# Antibody Fv variants against the head-to-tail connector protein

Target, the head-to-tail connector protein: MPEGIIAEVDEGFATIDFVDRSLRGPGLAKLIEIGGGESIDTLTRSGPRRQYRVPEGNAREAGLLDDPADAAPAPEPVVLPEGEPNEDWKFDQLKAYAADHDVDTDGMRSKAEVLAAIQGAGDPS

Starting Fv, with heavy (HC) and light (LC) chains each numbered sequentially: VH: QVQLVQSGAEVKKPGSSVKVSCKASGGSFSINEYSWVRQAPGQGLEYLGEVFPIFDLTNYNKKFKGRVTITADKSTSTAYMELSSLRSEDTAVYYCARLNSVDFKNPHSENYWGQGTMVTVSS VL: DVVMTQSPLSLPVTLGQPASISCRSSQSLQFSENMNFLNWFQQRPGQSPRRLIYKASNRDSGVPDRFSGSGSGTDFTLKISRVEAEDVGVYYCMQHHYDLLTFGQGTKLEIK

Predicted complex (target, then binder):
Amino acid sequence: MPEGIIAEVDEGFATIDFVDRSLRGPGLAKLIEIGGGESIDTLTRSGPRRQYRVPEGNAREAGLLDDPADAAPAPEPVVLPEGEPNEDWKFDQLKAYAADHDVDTDGMRSKAEVLAAIQGAGDPS
Amino acid sequence: QVQLVQSGAEVKKPGSSVKVSCKASGGSFSINEYSWVRQAPGQGLEYLGEVFPIFDLTNYNKKFKGRVTITADKSTSTAYMELSSLRSEDTAVYYCARLNSVDFKNPHSENYWGQGTMVTVSS
Amino acid sequence: DVVMTQSPLSLPVTLGQPASISCRSSQSLQFSENMNFLNWFQQRPGQSPRRLIYKASNRDSGVPDRFSGSGSGTDFTLKISRVEAEDVGVYYCMQHHYDLLTFGQGTKLEIK
């Protein structure tokens, strides 16, 4: 989070709380420059201060959000273990292997599902 | 350089209204917040409310609920404060100010307060 | 509403001596370790208020370095290391952590 600002992203919108009120004028000026005043929705009853709801991309361009890489450690590249997929692999490793081998795992939420899909790609029917 | 120049002193009867103006110069009016603060004779500072002109958004001290109206005219770079149903205890100096500008590096913008407008309520 | 309480309300000081003004808030004004939303203002006789200190400890441009602010959370202090004649006036703390801005009662500094 930029210092003095709290931002929450939900459903493609960012809700900005300028806790440091000296940042509010400059921040809103940038948001107006990016998307116009109509892109900013003012929330007056959400807490100790007024909050401003804007499109996420506008807030990001204005520098009001943490870069996803800055807010969390940059995701490490997925390094696949040697050998064949098995239950000791991490979930993201199994999904990366499936993607590399044209196995559709979209919507799967467990290692068991993904592993079964990978193994089932070779089954005779 | 930002300057806030207020309208002149007024003497009013109880039950009437007063509207004080605050003309801003030297900066972008619509994207700055303008606060109103009053000071009765010999007393401290009391916040009335503010306006953010670009959104025509106001915030009021609930102590004055229903009696204070704060507005802005972007075409003239002027903020206004109107206080209705005046009482003798409303006798005070009324200031406009930019209270949210805390990181100015420009010495020409150090004075964020208007000169004050004396409003006297007497029968 | 955040209540701001100053002490003392009257402060007679000998020229050249230090002065200290306390401000306490009914709610924490702290956002982070080094960020407290408390300003100090000076009002000289017959003048509009002037900001001295912002964010508890930062001197505004053109404010002499004999003025300093400290404190965090709910307790804040304004100090003048050596009082000069031009320092006569009333000093106010103000919080801006909440949208309803509130001031302390003021501390009247006089040369005795």
């Amino acid at each position: 989070m930029p210092e003095g600002i709290i931002a929450e992203v939900d459903e493609g919108f960012a809700t900005i709380d300028f806790v440091d009120r000296s940042l509010r004028g400059p921040g809103l000026a940038k948001l107006i420059e990016i998307g116009g005043g109509e892109s900013i929705d003012t929330l007056t009853r959400s807490g100790p201060r007024r909050q401003y709801r804007v499109p996420e991309g506008n807030a990001r361009e204005a520098g009001l959000l943490d870069d996803p890489a800055d807010a969390a450690p940059a995701p490490e590249p997925v390094v696949l273990p040697e050998g064949e997929p098995n239950e000791d692999w991490k979930f993201d490793q199994l999904k990366a292997y499936a993607a590399d081998h044209d196995v559709d795992t979209d919507g799967m939420r467990s290692k068991a599902e993904v592993l079964a899909a990978i193994q089932g790609a070779g089954d005779p029917s | 350089q930002v300057q806030l120049v207020q309208s002149g002193a007024e003497v009013k009867k109880p039950g009437s209204s007063v509207k004080v103006s605050c003309k801003a110069s030297g900066g972008s009016f619509s994207i700055n917040e303008y606060s109103w603060v009053r000071q009765a004779p010999g007393q401290g500072l009391e916040y009335l409310g503010e306006v953010f002109p670009i959104f025509d958004l106001t915030n009021y001290n609930k102590k004055f609920k229903g009696r204070v109206t704060i507005t802005a005219d972007k075409s003239t770079s002027t903020a206004y404060m109107e206080l209705s149903s005046l009482r003798s205890e409303d006798t005070a100096v009324y200031y406009c100010a930019r209270l949210n500008s805390v990181d100015f590096k420009n010495p020409h913008s150090e004075n964020y307060w208007g000169q004050g407008t004396m409003v006297t309520v007497s029968s | 509403d955040v209540v701001m309480t100053q002490s003392p309300l009257s402060l007679p000081v000998t020229l050249g001596q230090p002065a200290s003004i306390s401000c306490r808030s009914s709610q924490s004004l702290q956002f982070s370790e080094n960020m407290n939303f408390l300003n100090w203002f000076q009002q000289r006789p017959g003048q509009s208020p002037r900001r001295l200190i912002y964010k508890a400890s930062n001197r505004d441009s053109g404010v002499p370095d004999r003025f300093s602010g400290s404190g965090s959370g709910t307790d804040f202090t304004l100090k003048i290391s050596r009082v000069e004649a031009e320092d006569v006036g009333v000093y106010y703390c103000m919080q801006h952590h909440y949208d309803l801005l509130t001031f302390g009662q003021g501390t009247k500094l006089e040369i005795k």

All structures and binding changes described here were predicted by computation, and none was measured.

## 1. HC I31M

HC Ile31, in CDR-H1, rested against target Ala29. Should the binder carry I31M, the prediction ran, its affinity would hold steady. Methionine met the same alanine, suggesting that either nonpolar side chain suited this helical surface. Some contacts shifted elsewhere, but the starting design remained the incumbent.

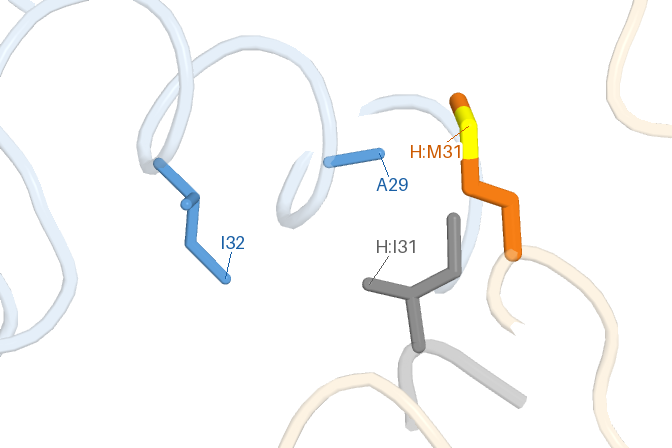
HC I31M beside target Ala29 and Ile32, with the old side chain gray, the new one orange and target residues blue. Only one of the repeated predictions is pictured each time, with dashes for its possible hydrogen bonds; the text goes by what most predictions agree on, which may be fewer bonds.

## 2. LC H97Y

LC His97, in CDR-L3, hydrogen-bonded through its backbone to target Arg49. Provided H97Y was present, the binder's modelled hold tightened greatly, and this variant became the incumbent.

Tyrosine kept the bond and added packing against target Val19, probably because its larger ring could cover nonpolar surface that histidine left exposed. Elsewhere, HC Phe52 and Ile54 gained contact with target Gly25 and Ala29, respectively, while LC Met35 left target Gly4.

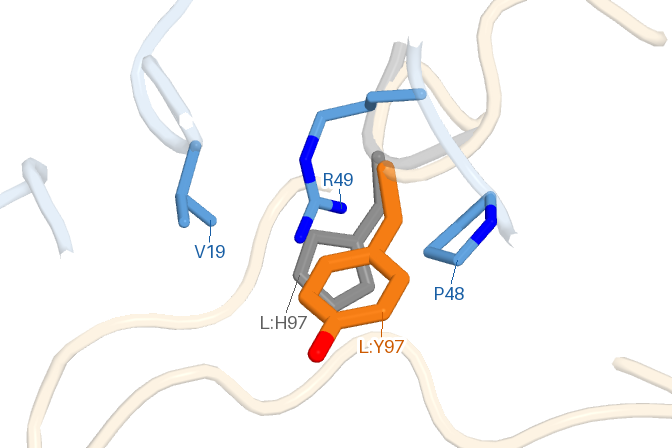
LC H97Y with target Val19, Pro48 and Arg49.

## 3. LC H96D

LC His96, also in CDR-L3, only grazed target Arg21. The short version for H96D: better predicted binding, and a new incumbent. Aspartate merely brushed target Val19 and Arg21, so direct contacts did not explain the gain. A negative charge near the arginine may have helped at a distance.

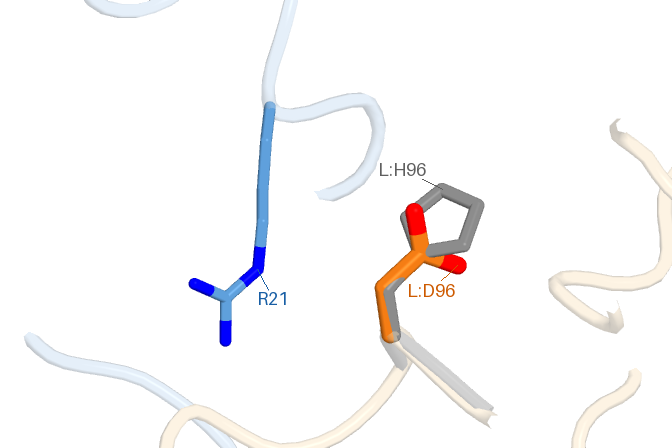
LC H96D near target Arg21.

## 4. LC L101I

LC Leu101, in CDR-L3, lay against target Arg21. Here L101I kept computed binding steady and was not retained. Isoleucine, of equal size, apparently covered the arginine just as well. HC Leu57 gained contact with target Tyr52, while HC Phe55 lost target Leu28.

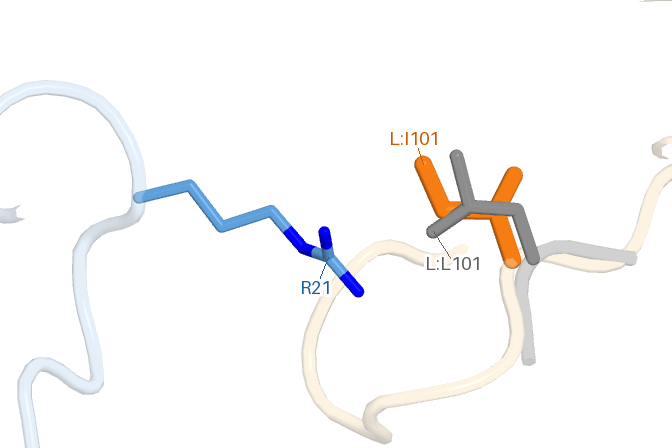
LC L101I beside target Arg21.

## 5. LC L101Y

The same LC Leu101, next to target Arg21, was changed to tyrosine. Under L101Y, predicted affinity hardly moved, and leucine stayed. The ring still met the arginine, and HC Leu57 reached target Tyr52. However, HC Glu50 and LC Asp99 lost their salt bridges to target Arg24, and LC Asp99 its hydrogen bond to the target Arg50 backbone. Gains and losses may have cancelled.

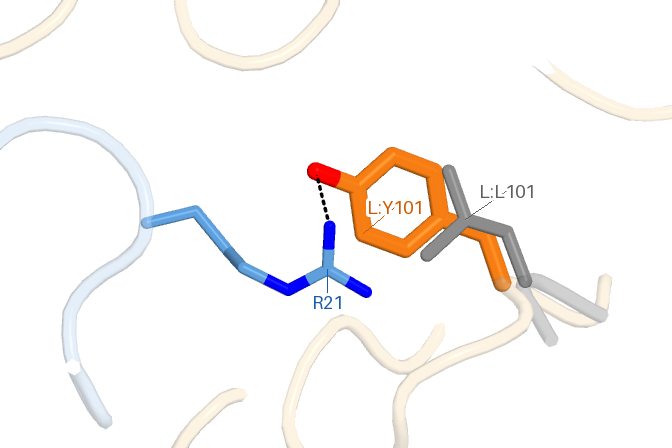
LC L101Y beside target Arg21.

## 6. HC I54L

HC Ile54, in CDR-H2, touched Ala29 and Ile32 on a target helix. Once I54L was made, the modelled interaction was preserved at about the incumbent's level. Leucine touched the same residues and seemed an equivalent filler, although some neighbouring HC packing slipped. The mutation was set aside.

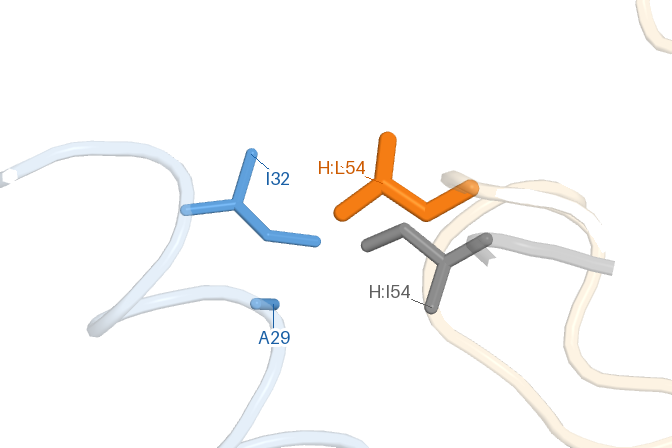
HC I54L with target Ala29 and Ile32.

## 7. HC F104L

HC Phe104, in CDR-H3, had no consistent contact with the target. Should the binder carry F104L, its affinity was expected to stay level. Leucine settled against target Pro26, a contact perhaps too small to matter. Phenylalanine was kept.

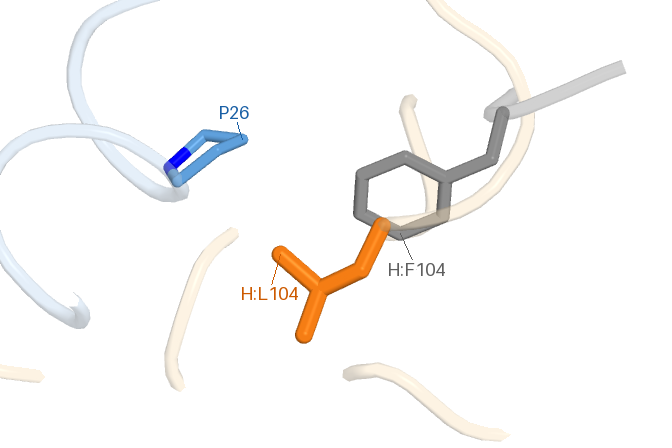
HC F104L near target Pro26, with the old binder overlaid on the new pose.

## 8. HC N59M

HC Asn59, in CDR-H2, skimmed target Arg50. Provided N59M was present, the binder's predicted grip stayed much the same, so the incumbent stood. Methionine packed against the arginine, but HC Phe55 parted from target Tyr52, possibly offsetting the benefit.

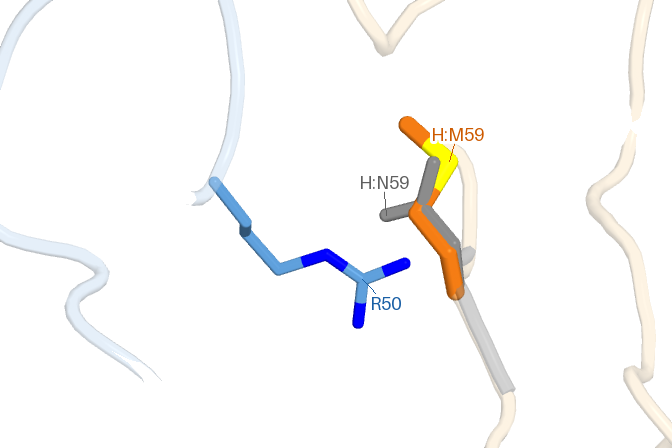
HC N59M beside target Arg50, with the old binder overlaid on the new pose.

## 9. HC S109F

HC Ser109, in CDR-H3, made glancing contact with target Ser22. The short version for S109F: likely no change in computed binding. Even the bulky ring only brushed target Asp20 and Ser22, suggesting a peripheral position. HC Ile31 traded target Gly25 for Ala29, and the mutation was dropped.

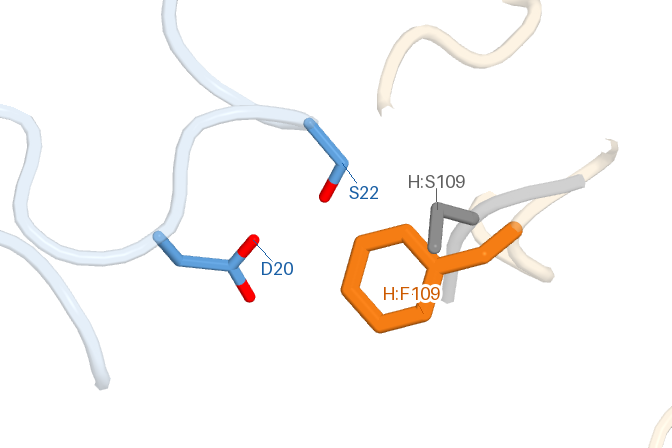
HC S109F with target Asp20 and Ser22.

## 10. HC T58D

HC Thr58, in CDR-H2, used its backbone to hydrogen-bond with target Arg50. Here T58D left predicted binding steady, and threonine stayed. Aspartate kept that bond but formed no salt bridge, so the side chain probably mattered little. HC Ile31 and Phe52 lost contact with target Gly25 and Arg24, respectively.

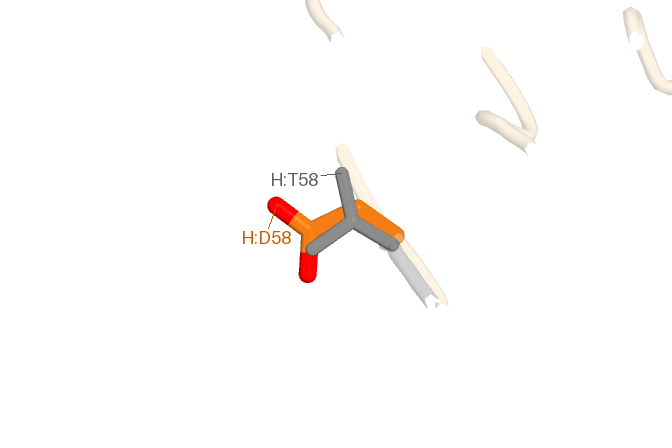
HC T58D, with no target residue close enough to be drawn.

## 11. HC F104Y

HC Phe104, still without a stable target partner, was changed to tyrosine. Under F104Y, modelled affinity did not move appreciably. Tyrosine found no lasting contact either, presumably leaving its hydroxyl to solvent, and HC Phe55 lost touch with target Tyr52. The incumbent was unchanged.

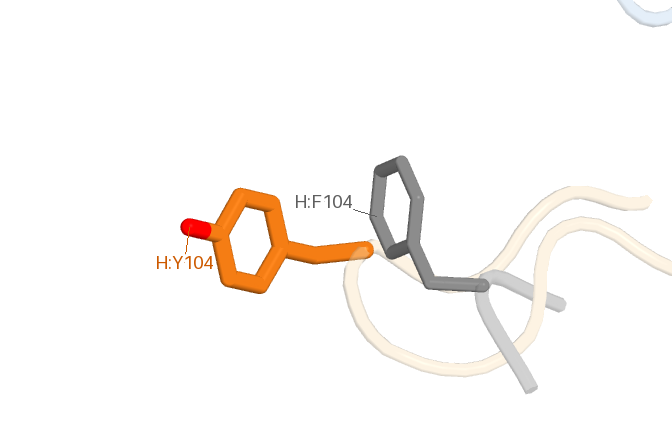
HC F104Y, with the old binder overlaid on the new pose and no target residue near enough to draw.

## 12. LC L100D

LC Leu100, in CDR-L3, made no persistent target contact. Once L100D was made, the predicted interaction remained comparable to the incumbent's, and leucine was kept. Aspartate did not engage the target either. The contrast with LC H96D suggested that the value of an acid in this loop depended on its placement.

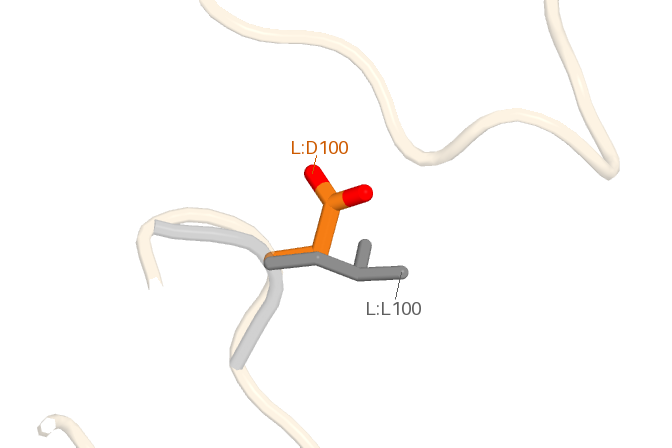
LC L100D, with the old binder overlaid on the new pose and no target residue within drawing range.

## 13. HC F55M

HC Phe55, in CDR-H2, sat among target Leu28, Ile32, Ile40 and Tyr52, a hydrophobic patch formed by helix and strand residues. Should the binder carry F55M, its affinity was predicted to rise, and this variant became the incumbent.

Methionine retained target Leu28, Ile40 and Tyr52 but gave up Ile32, and HC Glu50 lost its salt bridge to target Arg24. The contacts alone therefore did not account for the gain. A flexible, unbranched side chain may have fitted the patch with less strain than a rigid ring.

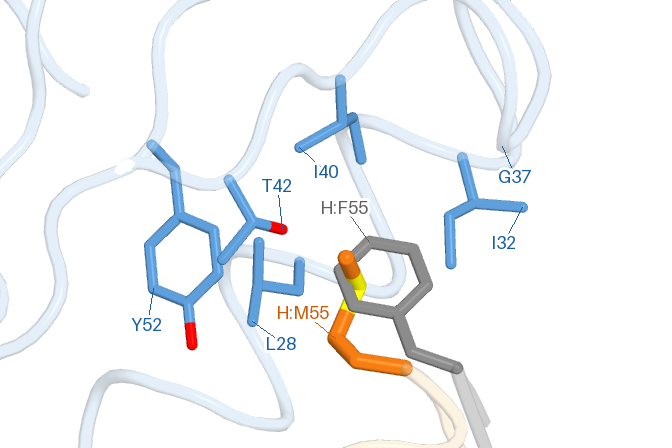
HC F55M among target Leu28, Ile32, Gly37, Ile40, Thr42 and Tyr52.

## 14. HC I54L

HC Ile54, now beside HC Met55, still touched target Ala29 and Ile32. With I54L present in this background, the binder's computed hold was about the same. Leucine additionally reached target Gly25 and Leu28, but the wider footprint apparently added little to what isoleucine supplied. Isoleucine stayed.

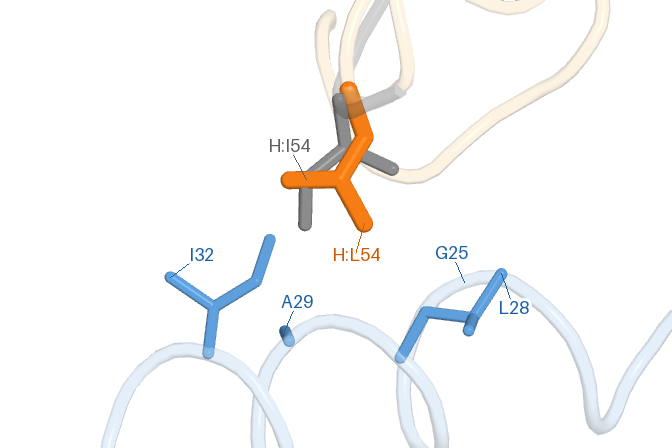
HC I54L with target Gly25, Leu28, Ala29 and Ile32.

## 15. LC F31Y

LC Phe31, in CDR-L1, lay across target Gly4, Ile6 and Val19. The short version for F31Y: no clear change in predicted binding, and no new incumbent. Tyrosine kept that packing, added target Glu3, and hydrogen-bonded to the backbone of target Pro2, Gly4 and Ile5. Those bonds may only have repaid the cost of stripping water from the polar groups.

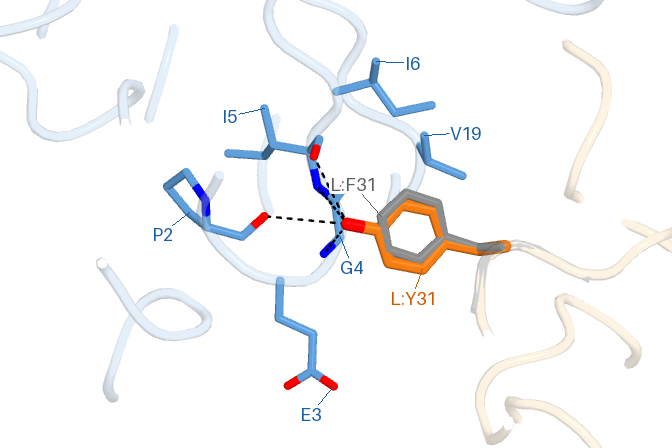
LC F31Y with target Pro2, Glu3, Gly4, Ile5, Ile6 and Val19, the old binder overlaid on the new pose.

## 16. LC Y97F

LC Tyr97 covered target Val19 and bonded through its backbone to target Arg49. Here Y97F kept modelled binding steady, and tyrosine was retained. Phenylalanine preserved both interactions, suggesting that the earlier gain over histidine came from the ring and owed little to the hydroxyl.

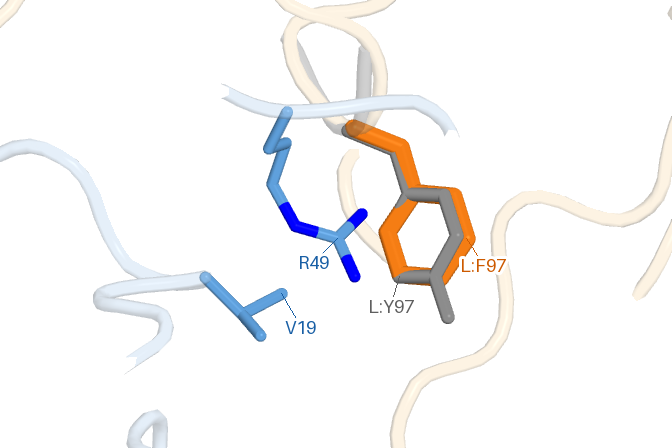
LC Y97F with target Val19 and Arg49, the old binder overlaid on the new pose.

## The best design

The last incumbent combined LC H97Y, LC H96D and HC F55M. It was predicted to bind far better than the starting Fv, with a confidently modelled interface.

Final sequence: VH: QVQLVQSGAEVKKPGSSVKVSCKASGGSFSINEYSWVRQAPGQGLEYLGEVFPIMDLTNYNKKFKGRVTITADKSTSTAYMELSSLRSEDTAVYYCARLNSVDFKNPHSENYWGQGTMVTVSS VL: DVVMTQSPLSLPVTLGQPASISCRSSQSLQFSENMNFLNWFQQRPGQSPRRLIYKASNRDSGVPDRFSGSGSGTDFTLKISRVEAEDVGVYYCMQDYYDLLTFGQGTKLEIK

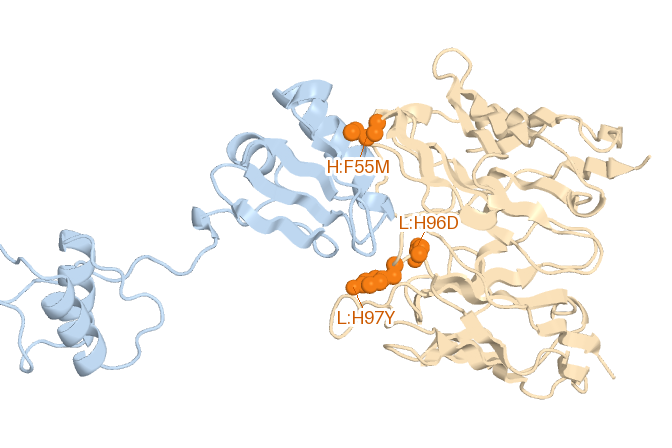
The whole final complex, with the target pale blue, the binder pale orange and side chains that differ from the start as orange spheres.

## What this target wants from a binder

The predictions favored well-fitted nonpolar side chains on two patches. At target Val19, LC position 97 did best with tyrosine or phenylalanine, alongside the aromatic LC Phe31 and Phe37. At target Leu28, Ile40 and Tyr52, HC position 55 did better with methionine than phenylalanine, flanked by HC Phe52, HC Leu57 and either isoleucine or leucine at HC 54.

The favored design also complemented the target's charges. HC Glu33 and LC Asp99 paired with target Arg21 and Arg24, HC Glu50 with target Arg21, and LC Lys55 with target Asp20. These binder residues were never varied, so their importance was inferred from structure, whereas aspartate at LC 96 improved predicted binding as a single mutation. Backbone hydrogen bonds from HC Thr58, LC Tyr97 and LC Asp99 held the target loop from Pro48 to Arg50.

No mutation plainly lowered predicted affinity, but the comparisons argued against histidine at LC 96 or 97 and phenylalanine at HC 55. They gave no reason to add bulk at HC 109 or LC 101, acids at HC 58 or LC 100, or hydroxyls at LC 31 or HC 104. The predictions appeared to favor side-chain fit and well-placed charge over simply adding contacts.